Client: A glutamate lies among leucine and aromatic side chains on the strands of this site. The target is a cupin type-2 domain-containing protein from Deinococcus, and the binder is a nanobody.

Target sequence: MERLTMSENVNVGEFTALPARVGMLSFAAGTVLPPGSHEQDEISFIHSGVLRAVSGGQSYTLRGGDVTLIPAGEVHEAEVLEDVTLSYVLLEKL

Starting nanobody: EVQLVESGGGLVQPGGSLRLSCAASGFTFSKYNMYWVRQAPGKGLEWVATIESRDNPTYYVDSVKGRFTISRDNAKKSLYLQMNSLRAEDTAVYYCARNKEPEDARTIVESLGKYRGQGTLVTVSS

Here is the predicted structure of the unmutated complex.
Amino acid sequence: MERLTMSENVNVGEFTALPARVGMLSFAAGTVLPPGSHEQDEISFIHSGVLRAVSGGQSYTLRGGDVTLIPAGEVHEAEVLEDVTLSYVLLEKL
Amino acid sequence: EVQLVESGGGLVQPGGSLRLSCAASGFTFSKYNMYWVRQAPGKGLEWVATIESRDNPTYYVDSVKGRFTISRDNAKKSLYLQMNSLRAEDTAVYYCARNKEPEDARTIVESLGKYRGQGTLVTVSS
């Protein structure tokens, strides 16, 4: 997983439009996302809250303002520590 | 109508084994990721194991790794959980569950509670 942090020099680019699924989710604190994978690259924008993620064997604490990229096929899981809202984009392969 | 029916629970001594089964109907079983979740007395729902529909990758909660094996038979529309080296802390009602949609990459434990069967009780006691 790659992450952009609001406290750093964030270069938030726009992706070229591709076939994609876009959504927004909210999770209450204590929500568990079990390990899983999917064939799409996944970009997530954390709007608020805190979650602990393990992705590709690496542990992350993600907070509001963070942007993540989970490469296709990378195994990921998460636990919500403080109520989270996020948006996601799943990019289909061409 | 979507149905998931668990069976195979019972009373077993610590160190024993049980094999749980789940009969599925009313949906295209082979397209869905399948899960075992459990609920111990007075506790919330806990994810136990996953078997994904594509190429059957499996995942387990750390407390059961090496002891439990999830498997599926798409021709029989059945899900299984082989439980070995059972411990008192494995005592729970076990539920067979599916994800909401075949391509849903956002499965959470609460959602599994909405797409589960009636459960089968496993009691591990001396």
């Amino acid at each position: 997983m790659e992450r952009l942090t609001m406290s750093e020099n964030v270069n938030v680019g726009e992706f070229t439009a591709l076939p994609a699924r876009v959504g927004m989710l909210s999770f209450a604190a204590g929500t568990v996302l079990p390990p899983g994978s999917h064939e799409q690259d996944e970009i997530s924008f954390i709007h608020s809250g805190v979650l602990r993620a393990v992705s590709g064997g690496q542990s992350y604490t993600l907070r509001g303002g963070d942007v993540t990229l989970i490469p296709a096929g990378e195994v990921h899981e998460a636990e919500v520590l403080e109520d989270v809202t996020l948006s996601y984009v799943l990019l289909e392969k061409l | 109508e979507v149905q998931l029916v668990e069976s195979g629970g019972g009373l077993v001594q610590p160190g024993g084994s049980l094999r749980l089964s789940c009969a599925a109907s009313g949906f295209t079983f082979s397209k869905y990721n399948m899960y075992w979740v459990r609920q111990a007395p007075g506790k919330g729902l806990e994810w136990v194991a996953t078997i994904e529909s594509r190429d059957n990758p499996t995942y387990y909660v750390d407390s059961v790794k090496g002891r439990f094996t999830i498997s599926r038979d798409n021709a029989k529309k059945s899900l299984y959980l082989q439980m070995n080296s059972l411990r008192a802390e494995d005592t729970a009602v076990y539920y067979c569950a599916r994800n909401k949609e075949p391509e849903d990459a956002r499965t959470i434990v609460e959602s599994l509670g909405k797409y589960r069967g009636q459960g089968t009780l496993v009691t591990v006691s001396s």

Consultant: Every structure and binding outcome here is predicted rather than measured. Numbering runs sequentially along each chain, not by an antibody scheme. Each design is made from and compared with the best so far, called the reference.

Client: Evaluate the binder replacements Y59->V + R106->L + I108->F: better, worse or equivalent?

Consultant: Y59, in CDR2, rests on target P35, G36 and V75 and hydrogen-bonds to S37. In CDR3, R106 lies against target L25 and Y88, hydrogen-bonds to S44 and forms a salt bridge with that glutamate, E42. I108 contacts target F27, T31 and L33. The prediction is a worse binder, with no reliable placement, so the loss cannot be traced to one replacement.

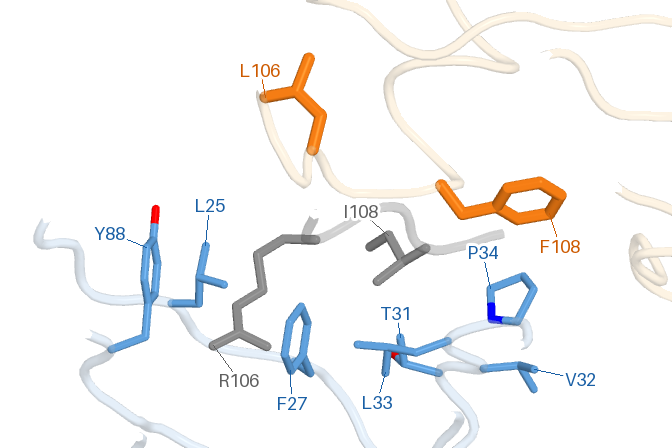
I108->F and R106->L are overlaid on the reference pose near target L25, F27 and Y88, with old side chains gray, new ones orange and target residues blue. Throughout, dashed lines are the polar contacts of just the one model drawn; the text goes by what most predictions agree on, which may be fewer bonds.

Client: Describe how V109->L binds compared with the reference.

Consultant: V109, in CDR3, makes a backbone-to-backbone hydrogen bond with target V32 and packs against V32 and P34. This design is predicted to bind more weakly, and its position is uncertain. Valine favors an extended backbone, which may suit that pairing.

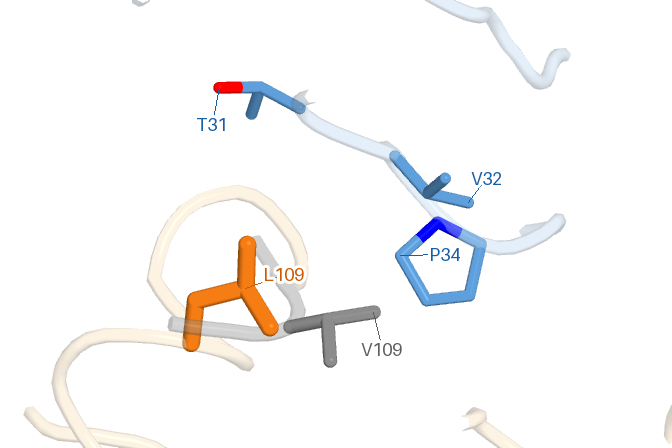
V109->L is overlaid on the reference pose beside target V32 and P34.

Client: True or false: R54->L + R106->Y + I108->M weakens binding.

Consultant: R54, in CDR2, forms a salt bridge with target E39, while R106 pairs with target E42 and I108 covers F27, T31 and L33. False; predicted binding barely shifts, and the reference stays. L54 touches E39 without the charge pairing, and M108 keeps the isoleucine's partners. Y106 packs against target L25, F27, L33, E42 and Y88 and hydrogen-bonds to E42 and S44, while binder A105 gains contact with Y88. Extra packing may offset the lost salt bridges.

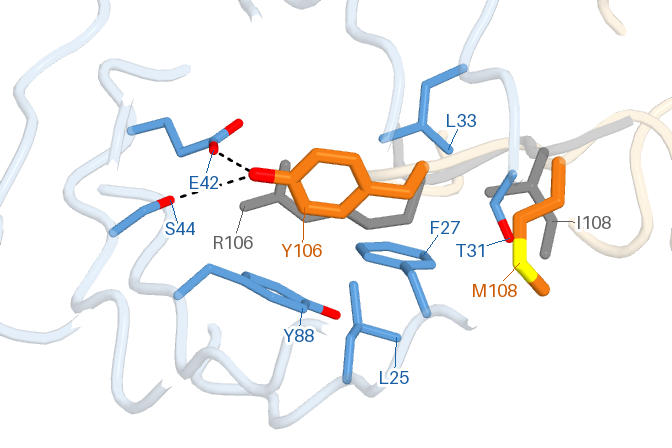
R106->Y and I108->M appear with target F27, E42, S44 and Y88.

Client: Could T107->Y + I108->L + V109->W give a tighter hold?

Consultant: T107, in CDR3, only grazes target L33 and P34, whereas I108 and V109 sit against the target's T31 to P34 stretch. No, a looser hold is expected. No dependable pose emerges, though two added aromatic side chains might crowd that stretch.

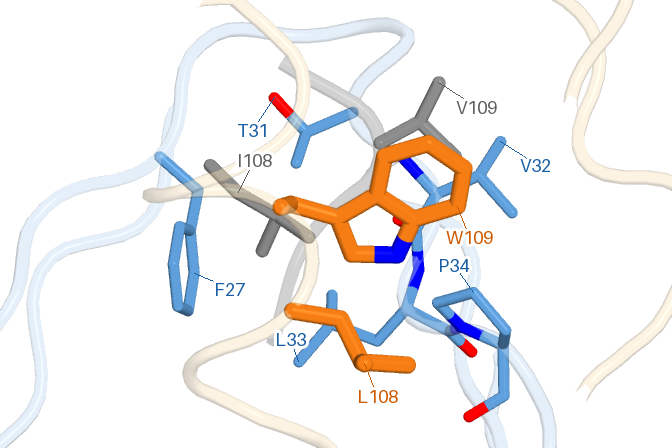
V109->W and I108->L are overlaid on the reference pose near target F27, V32 and L33.

Client: Does binding get worse or better with P57->R + T107->R + V109->I?

Consultant: P57, in CDR2, has no steady target contact, T107 is peripheral, and V109 pairs with target V32. Worse, most likely, according to the prediction. The geometry is too uncertain for contacts to explain why.

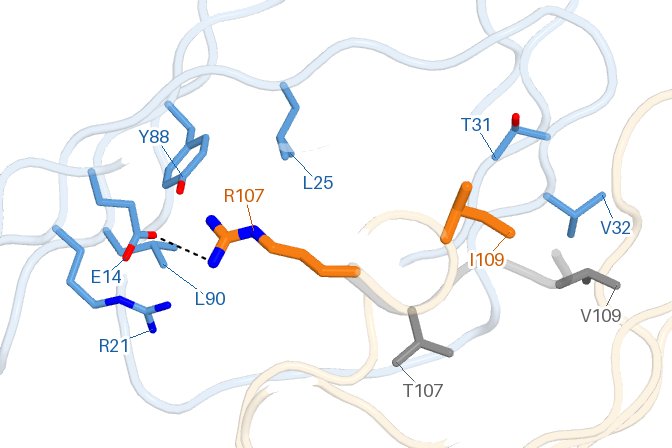
T107->R and V109->I appear with target R21, V32 and Y88.

Client: Is V109->T alone better, worse or equivalent?

Consultant: The valine offers target V32 and P34 a wholly nonpolar side chain. The design is computed to be a worse binder, without a settled pose. Threonine has nearly the same shape, so its hydroxyl may be the problem on this nonpolar surface.

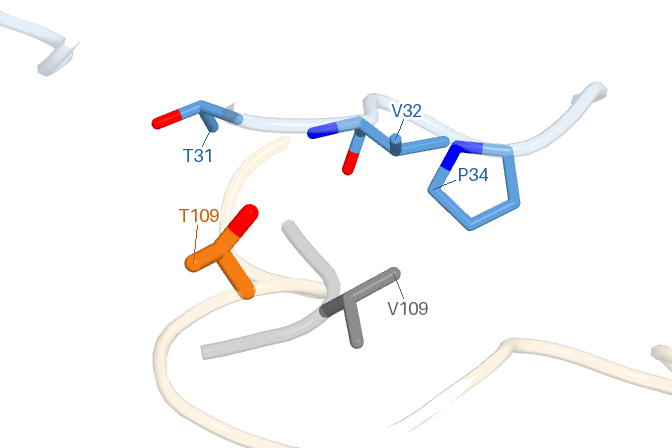
V109->T is overlaid on the reference pose beside target V32 and P34.

Client: How does R54->K + R106->N + I108->S compare with the reference?

Consultant: The arginines pair with target E39 and E42, and I108 lies on target F27, T31 and L33. This design is predicted to bind more tightly and becomes the reference. K54 keeps the E39 salt bridge, N106 packs only against target L25, and S108 skims F27 and T31 through P34. These sparser contacts do not explain the gain.

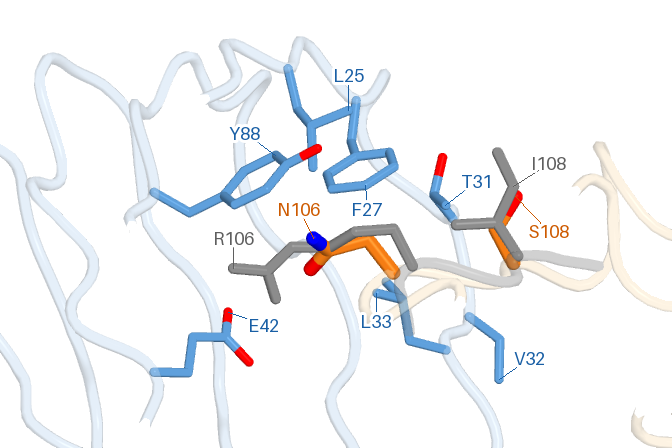
R106->N and I108->S appear with target L25, F27, L33 and E42.

Client: True or false: S108->I makes this a weaker binder.

Consultant: S108 makes only glancing contact around target F27 and L33. True, predicted binding becomes far weaker, with no trustworthy pose. This reversal isolates position 108, suggesting that serine contributes to the preceding gain. Isoleucine fits in the starting design, so the cost of its bulk may depend on its neighbors.

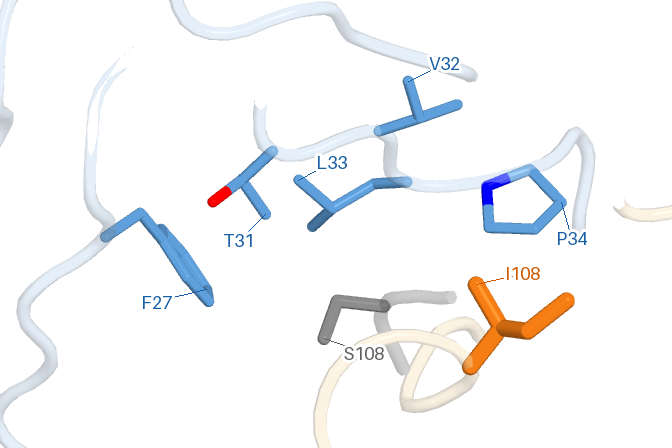
S108->I is overlaid on the reference pose near target F27, T31 and L33.

Client: Could K54->E + Y59->I + S108->G tighten the hold?

Consultant: K54 pairs with target E39, Y59 covers target P35, G36 and V75, and S108 touches lightly. No, the modelled hold is far looser, and the placement is unresolved. Glutamate could repel E39, and isoleucine lacks the ring's broad face, but their effects are not separated.

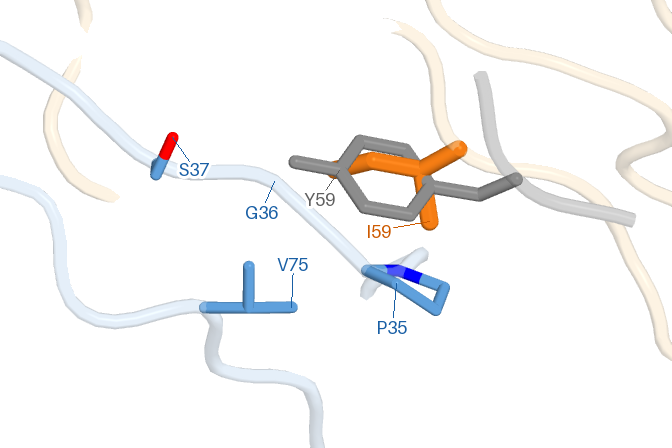
Y59->I appears with target P35, G36 and V75.

Client: Is binding worse or better with Y59->W?

Consultant: The tyrosine ring lies across target loop residues P35, G36 and V75. Most likely worse, the prediction says. Tryptophan reaches the same residues, so the contacts leave the loss unexplained; perhaps the larger ring fits less comfortably.

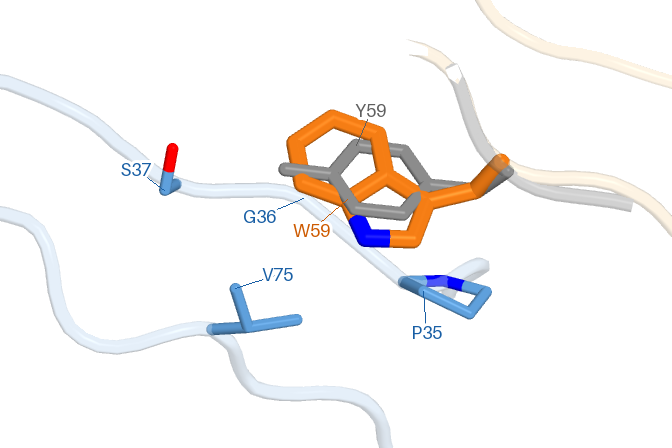
Y59->W appears with target P35, G36, S37 and V75.

Client: Evaluate V109->G: better, worse or equivalent?

Consultant: V109 still pairs with the backbone of target V32 and touches V32 and P34. A far worse binder is predicted, with no clear docking position. Glycine removes the side chain and frees the backbone, probably undermining both packing and pairing.

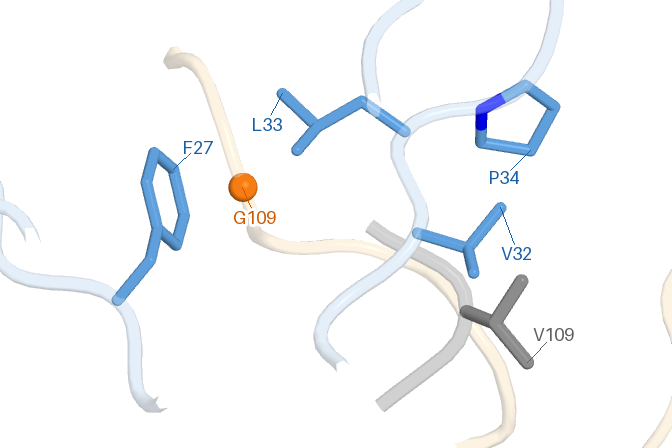
V109->G is overlaid on the reference pose near target V32, L33 and P34.

Client: Describe the binding of A105->K + S108->W + V109->L.

Consultant: A105, in CDR3, nestles against target H38 and L90, S108 brushes the patch around target L33, and V109 holds target V32. Expected binding is far weaker than the reference's, and the new contacts are uncertain. All three side chains grow, so crowding is plausible.

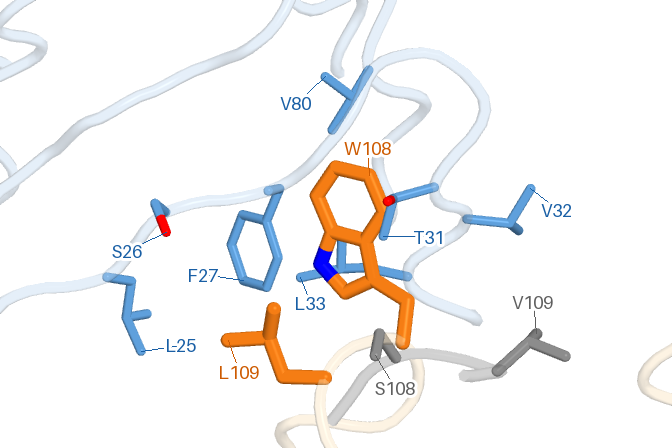
S108->W and V109->L are overlaid on the reference pose near target F27, V32 and L33.

Client: True or false: E52->D weakens binding.

Consultant: E52, in CDR2, hydrogen-bonds to both the backbone and side chain of target S37. True, it is predicted to weaken, leaving the pose in doubt. Aspartate keeps the charge but is one carbon shorter, which suggests that reach matters.

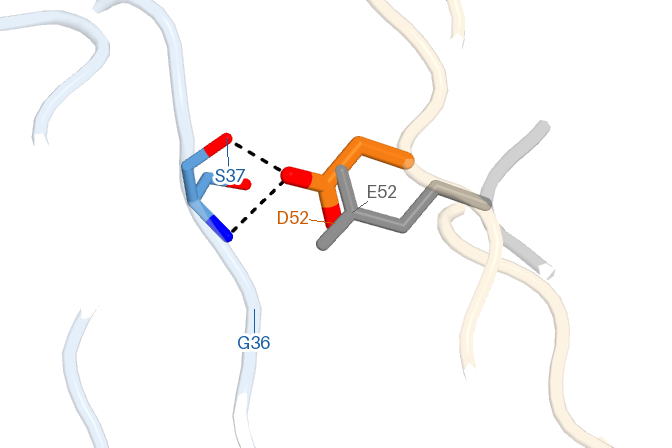
E52->D appears with target G36 and S37.

Client: Could S108->G alone give a tighter hold?

Consultant: The serine just grazes target F27 and T31 through P34. No, the computed hold is looser, with no firm placement. Even a small side chain may help restrain the loop, so smaller is not always better here.

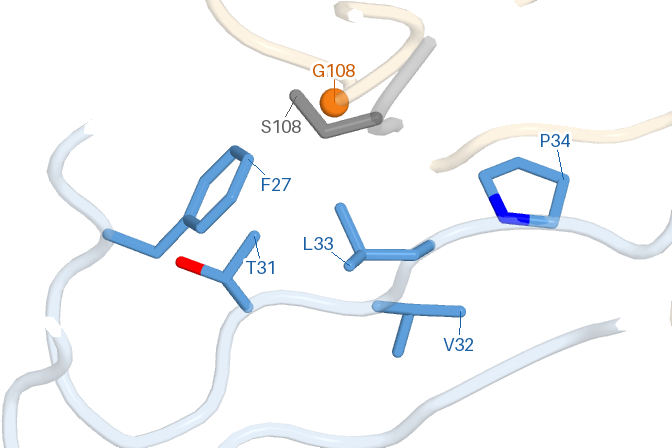
S108->G appears with target F27, T31 and L33.

Client: Does N106->F make binding worse or better?

Consultant: N106 rests on target L25 alone. Better, most likely, by prediction, and F106 is carried forward. Its ring contacts target L25, F27, E42 and Y88. It probably fills a largely hydrophobic space that asparagine leaves open, without needing to pair with the glutamate.

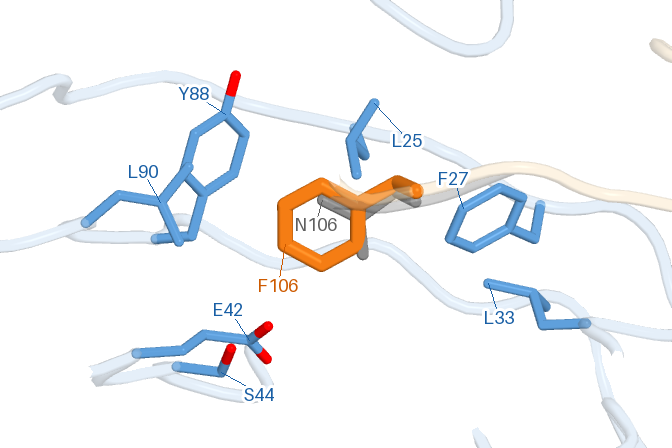
N106->F appears with target L25, F27, E42 and Y88.

Client: Evaluate S108->T against that reference.

Consultant: S108 now skims target T31 through P34. The result is a better predicted binder, which becomes the reference. T108 packs against target F27, T31 and L33. Its added methyl group seems to recover the contacts of the starting isoleucine with less bulk.

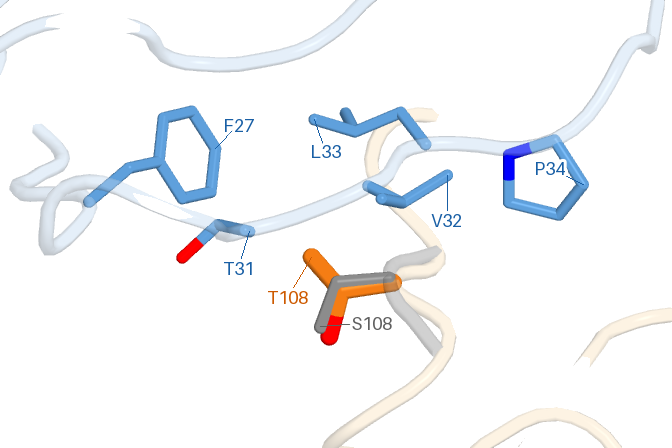
S108->T appears with target F27, T31 and L33.

Client: How does V109->G bind in this setting?

Consultant: Here V109 packs against target V32 and hydrogen-bonds to its backbone. The design is predicted to bind far more weakly than the reference. G109 hardly reaches V32, and the hydrogen bond is gone. The packing at 106 and 108 apparently cannot make up for that anchor.

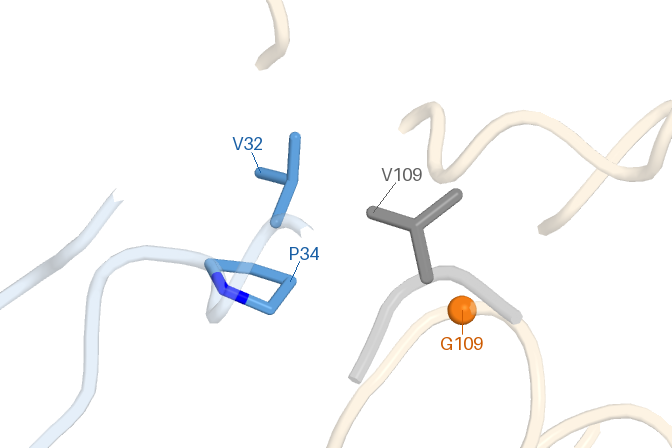
V109->G appears with target V32 and P34.

Client: Which design ranks best overall?

Consultant: The one carrying R54->K + R106->F + I108->T relative to the start. Its predicted binding is far better than the starting nanobody's, with moderate confidence in the modelled interface.

Its sequence: EVQLVESGGGLVQPGGSLRLSCAASGFTFSKYNMYWVRQAPGKGLEWVATIESKDNPTYYVDSVKGRFTISRDNAKKSLYLQMNSLRAEDTAVYYCARNKEPEDAFTTVESLGKYRGQGTLVTVSS

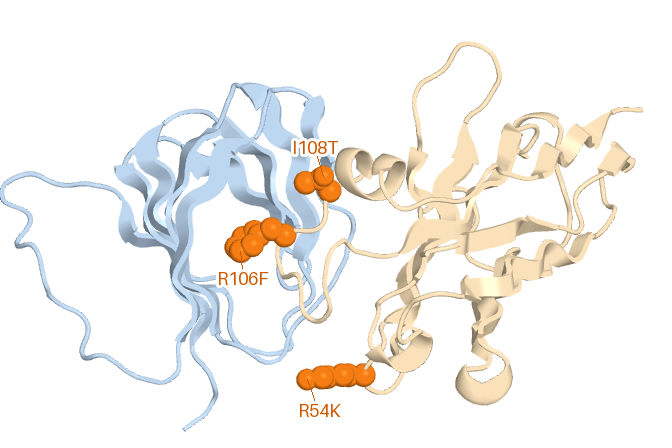
The whole complex shows the target in pale blue and the binder in pale orange, with binder K54, F106 and T108 as orange spheres.

Client: What does this target want from a binder?

Consultant: The predictions favor a CDR3 fitted closely to the target's strands. They favor valine at 109, paired with the backbone of target V32; phenylalanine at 106, against target L25, F27, L33, E42 and Y88; and a compact threonine at 108, on target F27, T31 and L33. Binder A105 rests on target H38 and L90, though no design tests it alone.

Along the target's loops, they favor glutamate at 52 to reach S37 and tyrosine at 59 to cover P35, G36 and V75. Lysine at 54 sits against target E39, but the best design shows no salt bridge there, so the need for its charge is uncertain. Two untested binder residues complete the interface: framework W47 lies on target P35 and P34, and E103 makes a backbone hydrogen bond to target R21 while sitting near the like-charged E92.

The predictions argue against glycine at 108 or 109, leucine or threonine at 109, a shorter acid at 52 and tryptophan at 59. Bulk at 108 also calls for caution, since its effect appears to depend on the surrounding residues.